# Side-chain choices in an antibody Fv against an HNH domain protein

The target is an HNH domain-containing protein from Gammaproteobacteria, possibly one domain of a longer chain. The site consists mostly of loops and helices, with many charged side chains and some hydrophobic ones.

Target sequence: MTDDLRPPPEPEACELCGRSGPSLTKHHLIPKTRHNKPSIRKRFSRAERLTRILWVCRPCHDHIHRCFSEATLAARLNHREALLAEPEIQEFIQWIRQRPTGFKPKSPIRKRR

Starting Fv: VH: QVQLQESGPGLVKPSETLSLTCTVSGFPVGDSVWHWVRQAPGKGLEWLGVIFPTGTTIYNTPFTSRLTISVDTSKNQFSLKLSSVTAADTAVYYCARATTTSILHWGQGTLVTVSS VL: EIVLTQSPDFQSVTPKEKVTITCRASQSIYFFLHWYQQKPDQSPKLLIKHAKELESGIPSRFSGSGSGTDFTLTINSLEAEDAATYYCQQMYTILGTFGQGTKLEIK

Co-folded model of the target and the binder:
């Protein structure tokens, strides 16, 4: 029996903010830099580590990494619902939803968790 | 392949606590997002609450004072307790797994009747 | 709170007919709308995800359309096994909600 290593196909819109029109990029819900950690390998199969993808627009992708370390993302924010429960994510997606699809936010990094 | 099976008493007396368990096979319970949903006879689906891998819970507003969802990693189970039940809590109770993109895959369901 | 209103509540249908079920959201839920089929004494089964994406293993006679507030599930050539109750669900918010259901029966 063979694991299915194909990632989920690209959807029509951002899986975080919902906007259609922007090009999408893959957010690895378990960041690749964390795949070799013993705790991550114990929790997630290779197929899961490679296929746990959220397709997001660039502004959403950048904001996720601006707000959270890759260790935090892998440990507790590796599901869409978990990301949506974070206030920093909710505030950003409500704001970016009001912007044109080509808009590229310019924000200083204020803090990181 | 992930399998979900609800279990618990089919009959609960009014004012008592409804207690259900979802047994998970094929996937570690600590590594996903789990939901409880119910359906009163002949009625639609009603979302109850969610538990995250961190143990954090979010409950639908009408249930915040009565509902507890918890995880037992040693038994690969998660559970629901609903206190102070009435006949209005008679329903089929479903556990469900959320995919990482928030799509629900459901257990078999178990009927719980609240009656004296 | 996001309310999903399905139409119709009930429809008696003939095999081979085209069936259309609608779901209207009280506010924009973008494409975060999913369709489920539920047969008597069974759990809900996912048909369509993200408004338009057919779930693996679901017959191609099922399709979905719409975005924002107005969504449609279509069964292009109804088969007897399609007699069931159909639900739309939103997951735009963590507090997901369901439509009230549409029951299809075979004449």
């Amino acid at each position: 029996m063979t694991d299915d290593l194909r990632p989920p196909p690209e959807p029509e819109a951002c899986e975080l903010c919902g906007r259609s029109g922007p090009s999408l990029t893959k957010h690895h819900l378990i960041p690749k830099t964390r795949h070799n950690k013993p705790s991550i390998r114990k929790r997630f199969s290779r197929a899961e580590r490679l296929t746990r993808i959220l397709w997001v627009c660039r502004p959403c992708h950048d904001h996720i990494h601006r707000c959270f370390s890759e260790a935090t993302l892998a440990a507790r924010l590796n599901h869409r619902e978990a990301l949506l429960a974070e206030p920093e994510i909710q505030e950003f997606i409500q704001w970016i939803r009001q912007r044109p699809t080509g808009f590229k936010p310019k924000s200083p990094i204020r803090k990181r968790r | 392949q992930v399998q979900l099976q609800e279990s618990g008493p089919g009959l609960v007396k009014p004012s008592e606590t409804l207690s259900l368990t979802c047994t998970v096979s094929g996937f570690p319970v600590g590594d996903s997002v789990w939901h409880w949903v119910r359906q009163a006879p002949g009625k639609g689906l009603e979302w109850l609450g969610v538990i995250f891998p961190t143990g954090t819970t979010i409950y639908n507003t009408p249930f915040t004072s009565r509902l507890t969802i918890s995880v037992d990693t040693s038994k690969n189970q998660f559970s629901l307790k609903l206190s102070s039940v009435t006949a209005a809590d008679t329903a089929v109770y479903y556990c469900a797994r959320a995919t990482t993109t928030s799509i629900l895959h459901w257990g078999q369901g178990t009927l719980v009747t609240v009656s004296s | 709170e996001i309310v999903l209103t399905q139409s119709p509540d009930f429809q008696s249908v003939t095999p081979k007919e085209k069936v259309t079920i609608t779901c209207r959201a009280s506010q924009s839920i973008y494409f975060f709308l999913h369709w489920y089929q539920q047969k008597p004494d069974q759990s809900p089964k996912l048909l369509i995800k993200h408004a338009k994406e057919l779930e693996s293993g679901i017959p191609s006679r099922f399709s979905g359309s719409g975005s924002g507030t107005d969504f449609t599930l279509t069964i292009n050539s109804l088969e007897a096994e399609d007699a069931a109750t159909y639900y739309c669900q939103q997951m735009y918010t963590i507090l997901g909600t369901f439509g009230q259901g549409t029951k299809l029966e075979i004449k």

Numbering is sequential along each chain, and binder residues are labelled heavy or light. All structures and changes in binding here are predictions, not measurements.

## 1. Heavy aspartate 31 to proline

Heavy Asp31, in CDR-H1, rests against target Arg43 and Phe44 and forms a salt bridge with the arginine. With proline, the Fv is predicted to bind far more weakly than the starting design. No reliable pose emerges, but proline's rigid backbone may distort the loop.

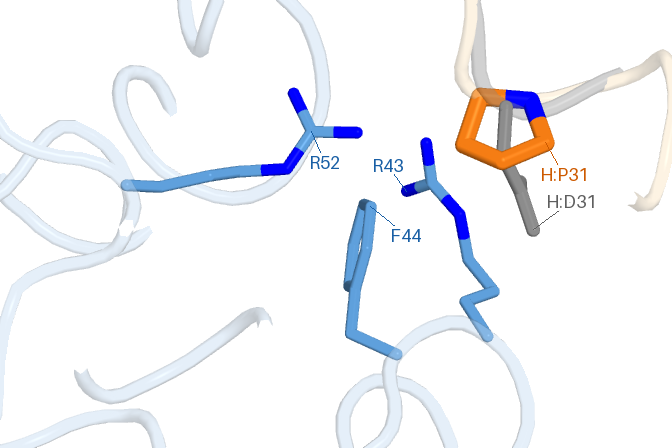
Heavy aspartate 31 (gray) to proline (orange), laid onto the earlier pose, with target Arg43, Phe44 and Arg52 in blue. Only one of the repeated predictions is pictured each time, with dashes for its possible hydrogen bonds; the text counts only contacts that most of the models share.

## 2. Heavy aspartate 31 to threonine

Threonine puts a neutral side chain where heavy Asp31 meets target Arg43 and Phe44. Predicted binding seems far weaker than for the starting design. The placement is uncertain, so the lost charge need not be the cause; threonine's beta branch may suit this loop poorly.

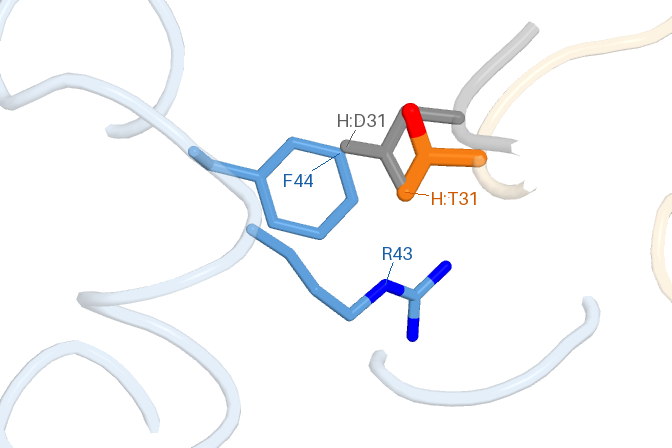
Heavy aspartate 31 to threonine, overlaid on the earlier pose beside target Arg43 and Phe44.

## 3. Heavy threonine 54 to valine

Heavy Thr54, in CDR-H2, lies against target Arg76. If valine is introduced, binding is expected to suffer badly. There is no trustworthy model of this complex. Since the two side chains are similar in shape, the hydroxyl probably matters beside the charged arginine.

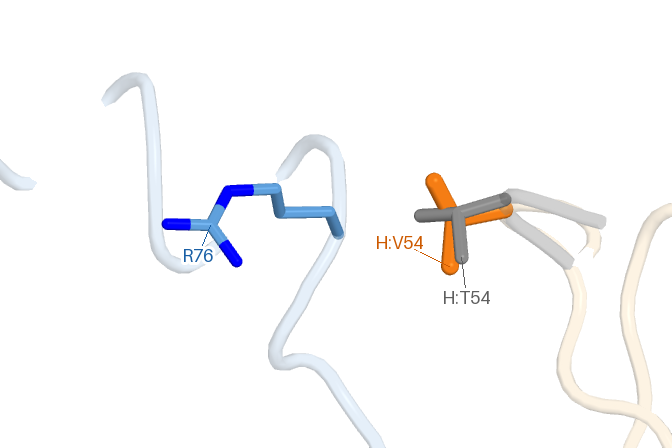
Heavy threonine 54 to valine, overlaid on the earlier pose beside target Arg76.

## 4. Heavy histidine 35 to arginine

Heavy His35, in CDR-H1, hydrogen-bonds to target Glu81. The arginine candidate is computed to bind far more weakly than the best design so far, and it cannot be placed with confidence. Arginine complements glutamate in charge, but may be too long for this space.

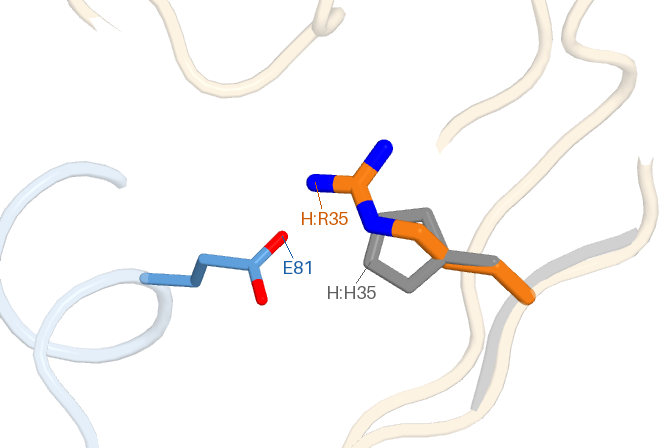
Heavy histidine 35 to arginine, shown in the earlier pose with target Glu81.

## 5. Light phenylalanine 32 to histidine

Light Phe32, in CDR-L1, contacts target Glu15, Gly18 and Arg80. Modelled affinity for the histidine variant seems much lower than for the best design so far. Its pose is unresolved. A smaller, more polar ring may fit poorly where this target loop and helix meet.

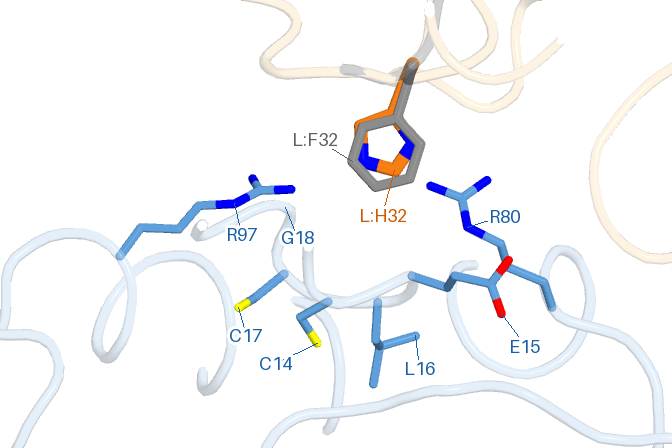
Light phenylalanine 32 to histidine, shown in the earlier pose with target Cys14 through Gly18, Arg80 and Arg97.

## 6. Heavy serine 102 to tryptophan

Heavy Ser102, in CDR-H3, hydrogen-bonds to target Arg80 and sits against Glu81. If tryptophan goes in, the prediction is a large loss of binding, with no dependable pose. The change removes the hydroxyl and likely crowds a tight spot.

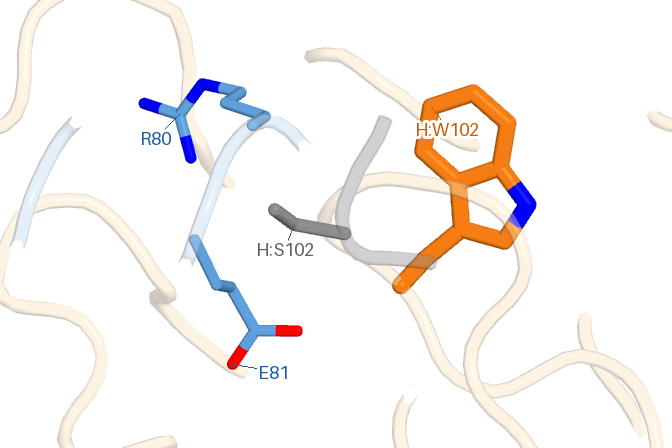
Heavy serine 102 to tryptophan, laid onto the earlier pose with target Arg80 and Glu81.

## 7. Heavy alanine 98 to asparagine

Heavy Ala98, in CDR-H3, only grazes target His79 and Glu81. With asparagine, the Fv is predicted to bind about as strongly as the best design so far, so alanine stays.

Heavy Asn98 hydrogen-bonds to both target residues, and also rests against His79 and makes a backbone hydrogen bond with it. Light Phe31 gains contact with target Glu12 and Gly18, but heavy His35 loses its bond to target Glu81. The gains and the loss may cancel.

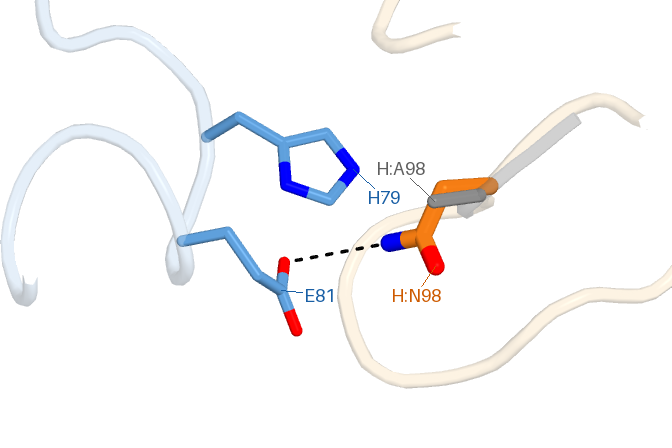
Heavy alanine 98 to asparagine, with target His79 and Glu81.

## 8. Light tyrosine 30 to isoleucine

Light Tyr30, in CDR-L1, leans on target Gly18 and Arg97. Computed binding for the isoleucine variant looks far weaker than for the best design so far. No clear arrangement emerges. A flat ring plausibly covers glycine and arginine better than a short, branched chain does.

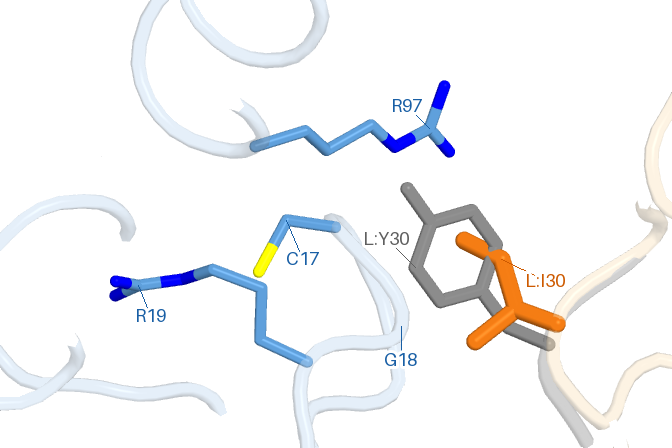
Light tyrosine 30 to isoleucine, overlaid on the earlier pose with target Cys17, Gly18, Arg19 and Arg97.

## 9. Heavy threonine 100 to tyrosine

Heavy Thr100, in CDR-H3, nestles among target Leu29, Arg52 and His79, and its backbone hydrogen-bonds to that of target Arg80. If tyrosine is introduced, predicted binding falls sharply. The pose is unreliable, but the large ring could be forcing the two backbones apart.

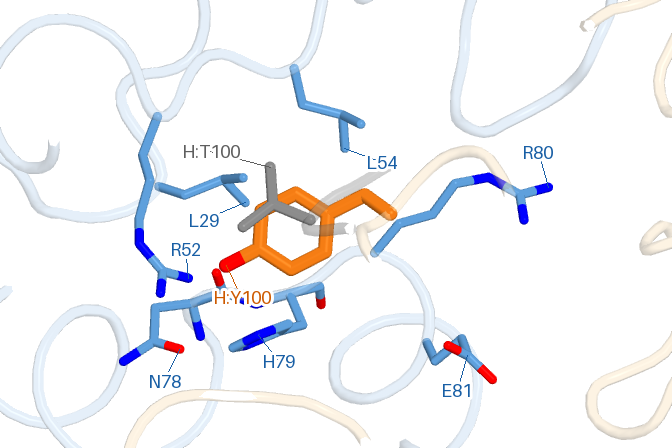
Heavy threonine 100 to tyrosine, shown in the earlier pose with target Leu29, Arg52, Leu54 and Asn78 through Glu81.

## 10. Heavy phenylalanine 52 to leucine

Heavy Phe52, in CDR-H2, contacts target Glu81 and Ala85. The leucine candidate is predicted to bind more strongly than the best design so far, and the change is carried forward.

Heavy Leu52 keeps only the contact with target Glu81, while heavy Arg97 gains a salt bridge to target Glu48. The smaller hydrophobic side chain may let the heavy chain settle more comfortably against the target.

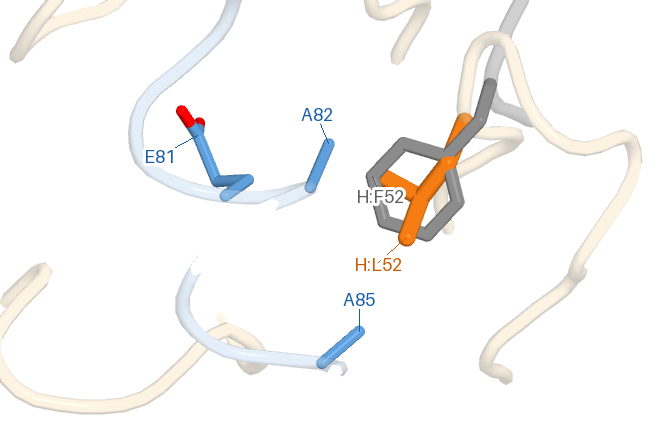
Heavy phenylalanine 52 to leucine, with target Glu81, Ala82 and Ala85.

## 11. Light isoleucine 94 to tryptophan

Light Ile94, in CDR-L3, covers a hydrophobic patch formed by target Leu84 and Ala85. Predicted affinity with tryptophan seems far lower than for the best design so far. No convincing complex is modelled; the indole is probably too large to fit against this helix.

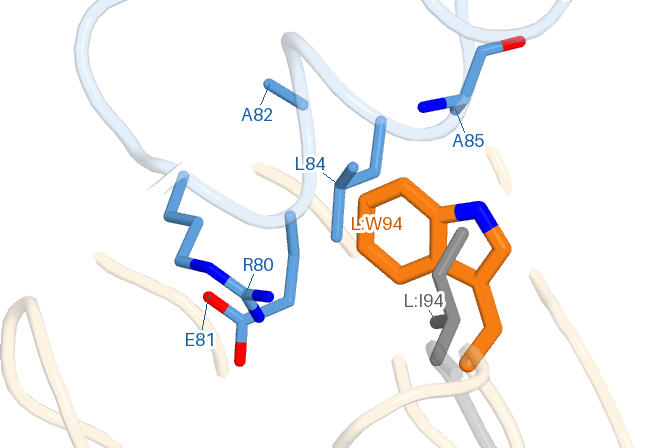
Light isoleucine 94 to tryptophan, laid onto the earlier pose with target Arg80, Glu81, Ala82, Leu84 and Ala85.

## 12. Light isoleucine 94 to phenylalanine

Phenylalanine puts a single ring where light Ile94 meets target Leu84 and Ala85. If it is introduced, binding is expected to be severely impaired. The placement is again uncertain. With both aromatics faring poorly, the patch appears to need a compact shape as well as hydrophobicity.

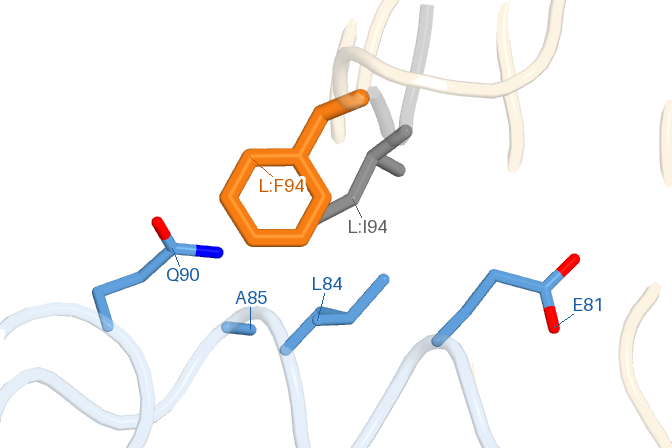
Light isoleucine 94 to phenylalanine, overlaid on the earlier pose with target Glu81, Leu84, Ala85 and Gln90.

## 13. Heavy leucine 52 to tryptophan

Heavy Leu52 sits against target Glu81. With tryptophan, the Fv is computed to bind far more weakly than the best design so far and has no well-defined pose. The order here is leucine, then phenylalanine, then tryptophan, which suggests that room is limited.

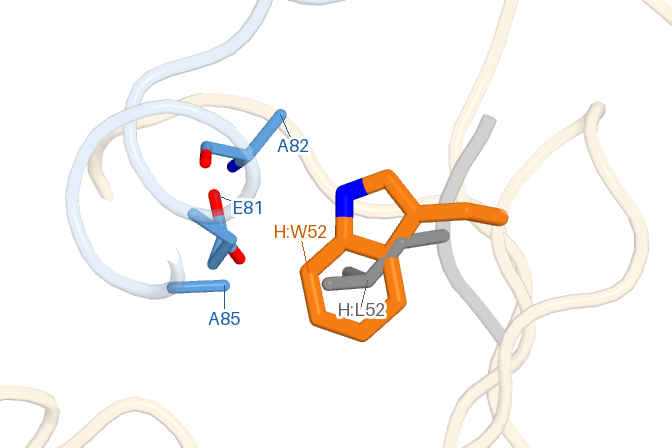
Heavy leucine 52 to tryptophan, shown in the earlier pose with target Glu81, Ala82 and Ala85.

## 14. Light phenylalanine 32 to leucine

Light Phe32 now touches target Cys17 as well as Glu15, Gly18 and Arg80. Modelled binding for the leucine variant seems much weaker than for the best design so far. Its contacts cannot be trusted. Since neither histidine nor leucine substitutes, the position likely needs a side chain that is both flat and nonpolar.

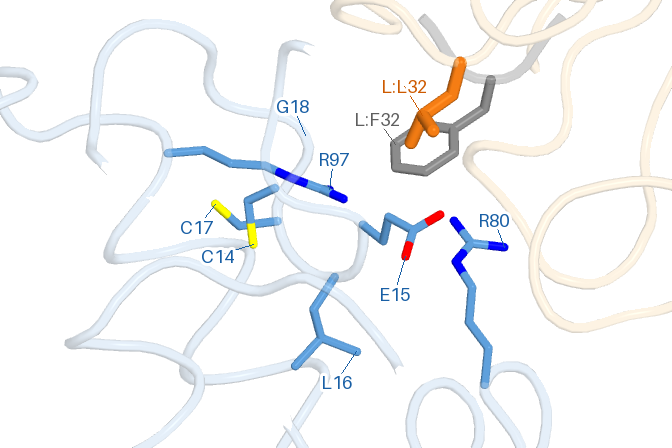
Light phenylalanine 32 to leucine, with target Cys14 through Gly18, Arg80 and Arg97.

## 15. Light phenylalanine 31 to threonine

Light Phe31, in CDR-L1, spreads across target Pro11, Ala13, Cys14 and Glu15. If threonine replaces it, the prediction is a steep drop in binding. No pose is credible, and threonine is presumably too small and polar to cover this loop.

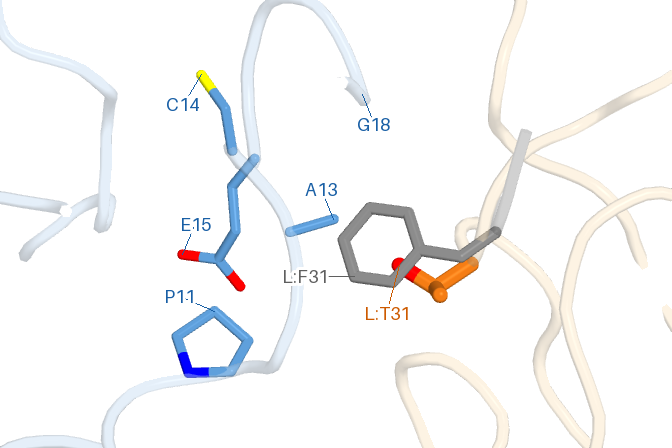
Light phenylalanine 31 to threonine, with target Pro11, Ala13, Cys14, Glu15 and Gly18.

## 16. Heavy threonine 56 to lysine

Heavy Thr56, in CDR-H2, has no consistent contact with the target. The lysine candidate is predicted to bind more strongly than the best design so far, so it is kept alongside heavy Leu52.

Heavy Lys56 just brushes target Ala85. Heavy Thr100 regains its contact with target His79, and both it and heavy Ser102 recover the hydrogen bonds to target Arg80 seen at the start. Heavy Arg97 loses its salt bridge to target Glu48. The lysine's faint contact hardly explains the gain, though a better-seated CDR-H3 may contribute.

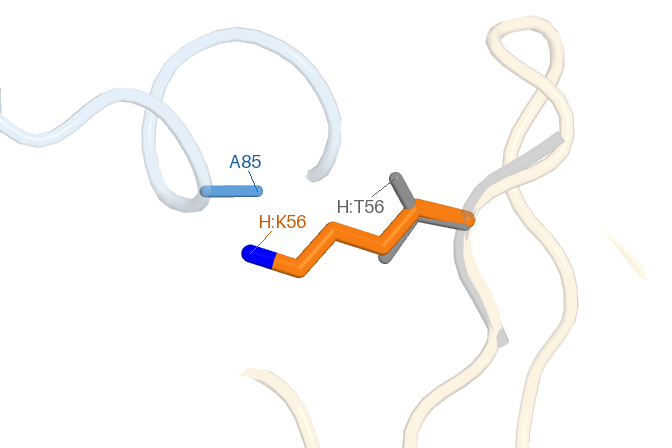
Heavy threonine 56 to lysine, with target Ala85.

## 17. Light tyrosine 92 to aspartate

Light Tyr92, in CDR-L3, lies against target Arg97 and hydrogen-bonds to it. Predicted affinity for the aspartate variant seems far higher than for the best design so far, and the change is carried forward.

Light Asp92 forms a salt bridge with the same arginine. A short, negatively charged partner probably suits the guanidinium group better than a bulky, neutral one, especially with light Tyr30 already supplying a ring.

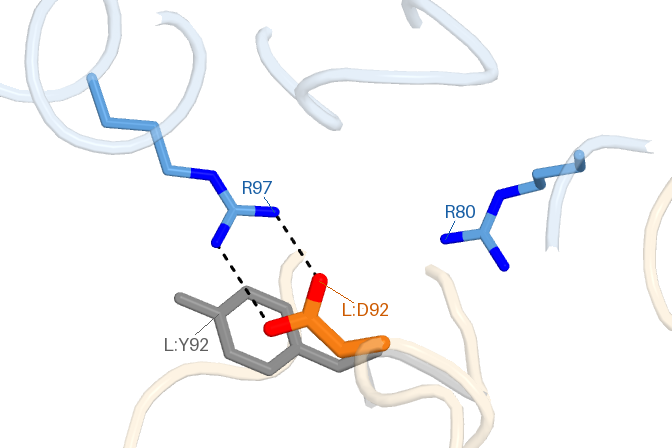
Light tyrosine 92 to aspartate, with target Arg80 and Arg97.

## 18. Heavy aspartate 31 to glycine

Heavy Asp31 still contacts target Arg43 and Phe44, with a salt bridge to the former. If glycine is introduced, binding is expected to remain about the same, so aspartate stays.

Heavy Gly31 only skims target Arg43, Phe44 and Asn78. Meanwhile heavy Pro28 comes against target Arg43, and light His50 gains a hydrogen bond to target Glu15, which may compensate. The salt bridge thus looks dispensable, suggesting that proline and threonine fare poorly because of their shape or backbone preferences.

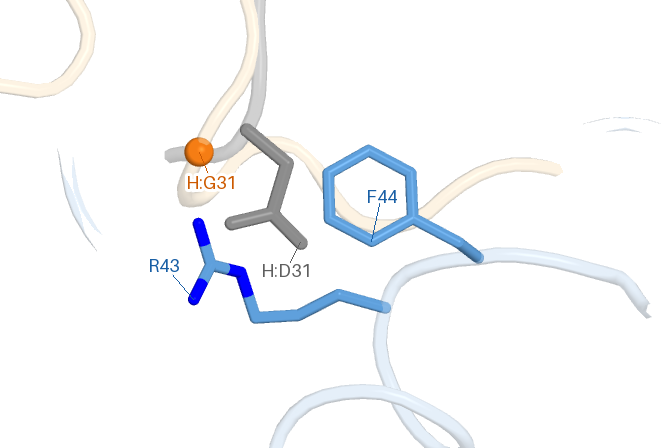
Heavy aspartate 31 to glycine, with target Arg43 and Phe44.

## The best design overall

Candidate 17 ranks highest and is predicted to bind far more strongly than the start. It combines heavy phenylalanine 52 to leucine, heavy threonine 56 to lysine and light tyrosine 92 to aspartate. Its interface is modelled with confidence, and here heavy Lys56 hydrogen-bonds to the backbone of target Ala85.

Final Fv: VH: QVQLQESGPGLVKPSETLSLTCTVSGFPVGDSVWHWVRQAPGKGLEWLGVILPTGKTIYNTPFTSRLTISVDTSKNQFSLKLSSVTAADTAVYYCARATTTSILHWGQGTLVTVSS VL: EIVLTQSPDFQSVTPKEKVTITCRASQSIYFFLHWYQQKPDQSPKLLIKHAKELESGIPSRFSGSGSGTDFTLTINSLEAEDAATYYCQQMDTILGTFGQGTKLEIK

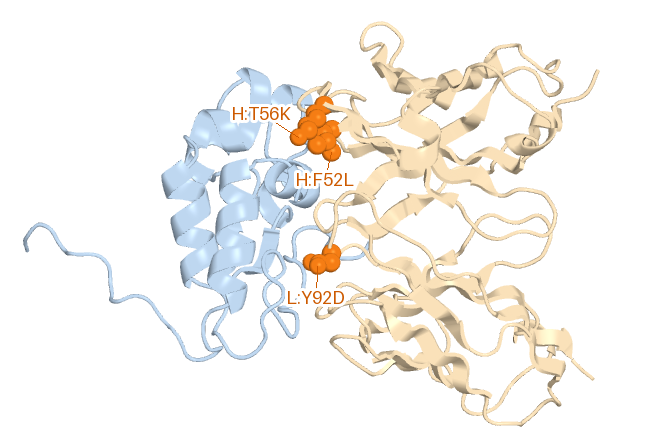
The whole final complex, with the target pale blue, the binder pale orange and the side chains that differ from the start as orange spheres.

## What this target wants from a binder

Around target His79, Arg80 and Glu81, the predictions favor modest side chains and well-placed hydrogen bonds, as supplied by heavy His35, Thr100 and Ser102. Along the helix from target Glu81 to Ala85, they favor aliphatic residues at heavy 52 and light 94, with lysine at heavy 56. Beside target Arg76, they prefer polar threonine to valine at heavy 54.

The target loop from Pro11 to Gly18 is best covered, in these models, by the aromatic run of light Tyr30, Phe31 and Phe32. The largest predicted gain comes from giving target Arg97 an acidic partner, light Asp92. Charge seems less important at heavy 31, where glycine does about as well as aspartate.

The predictions argue against extra bulk at heavy 35, 52, 100 and 102 or light 94, against smaller replacements for the CDR-L1 aromatics, and against proline or threonine at heavy 31.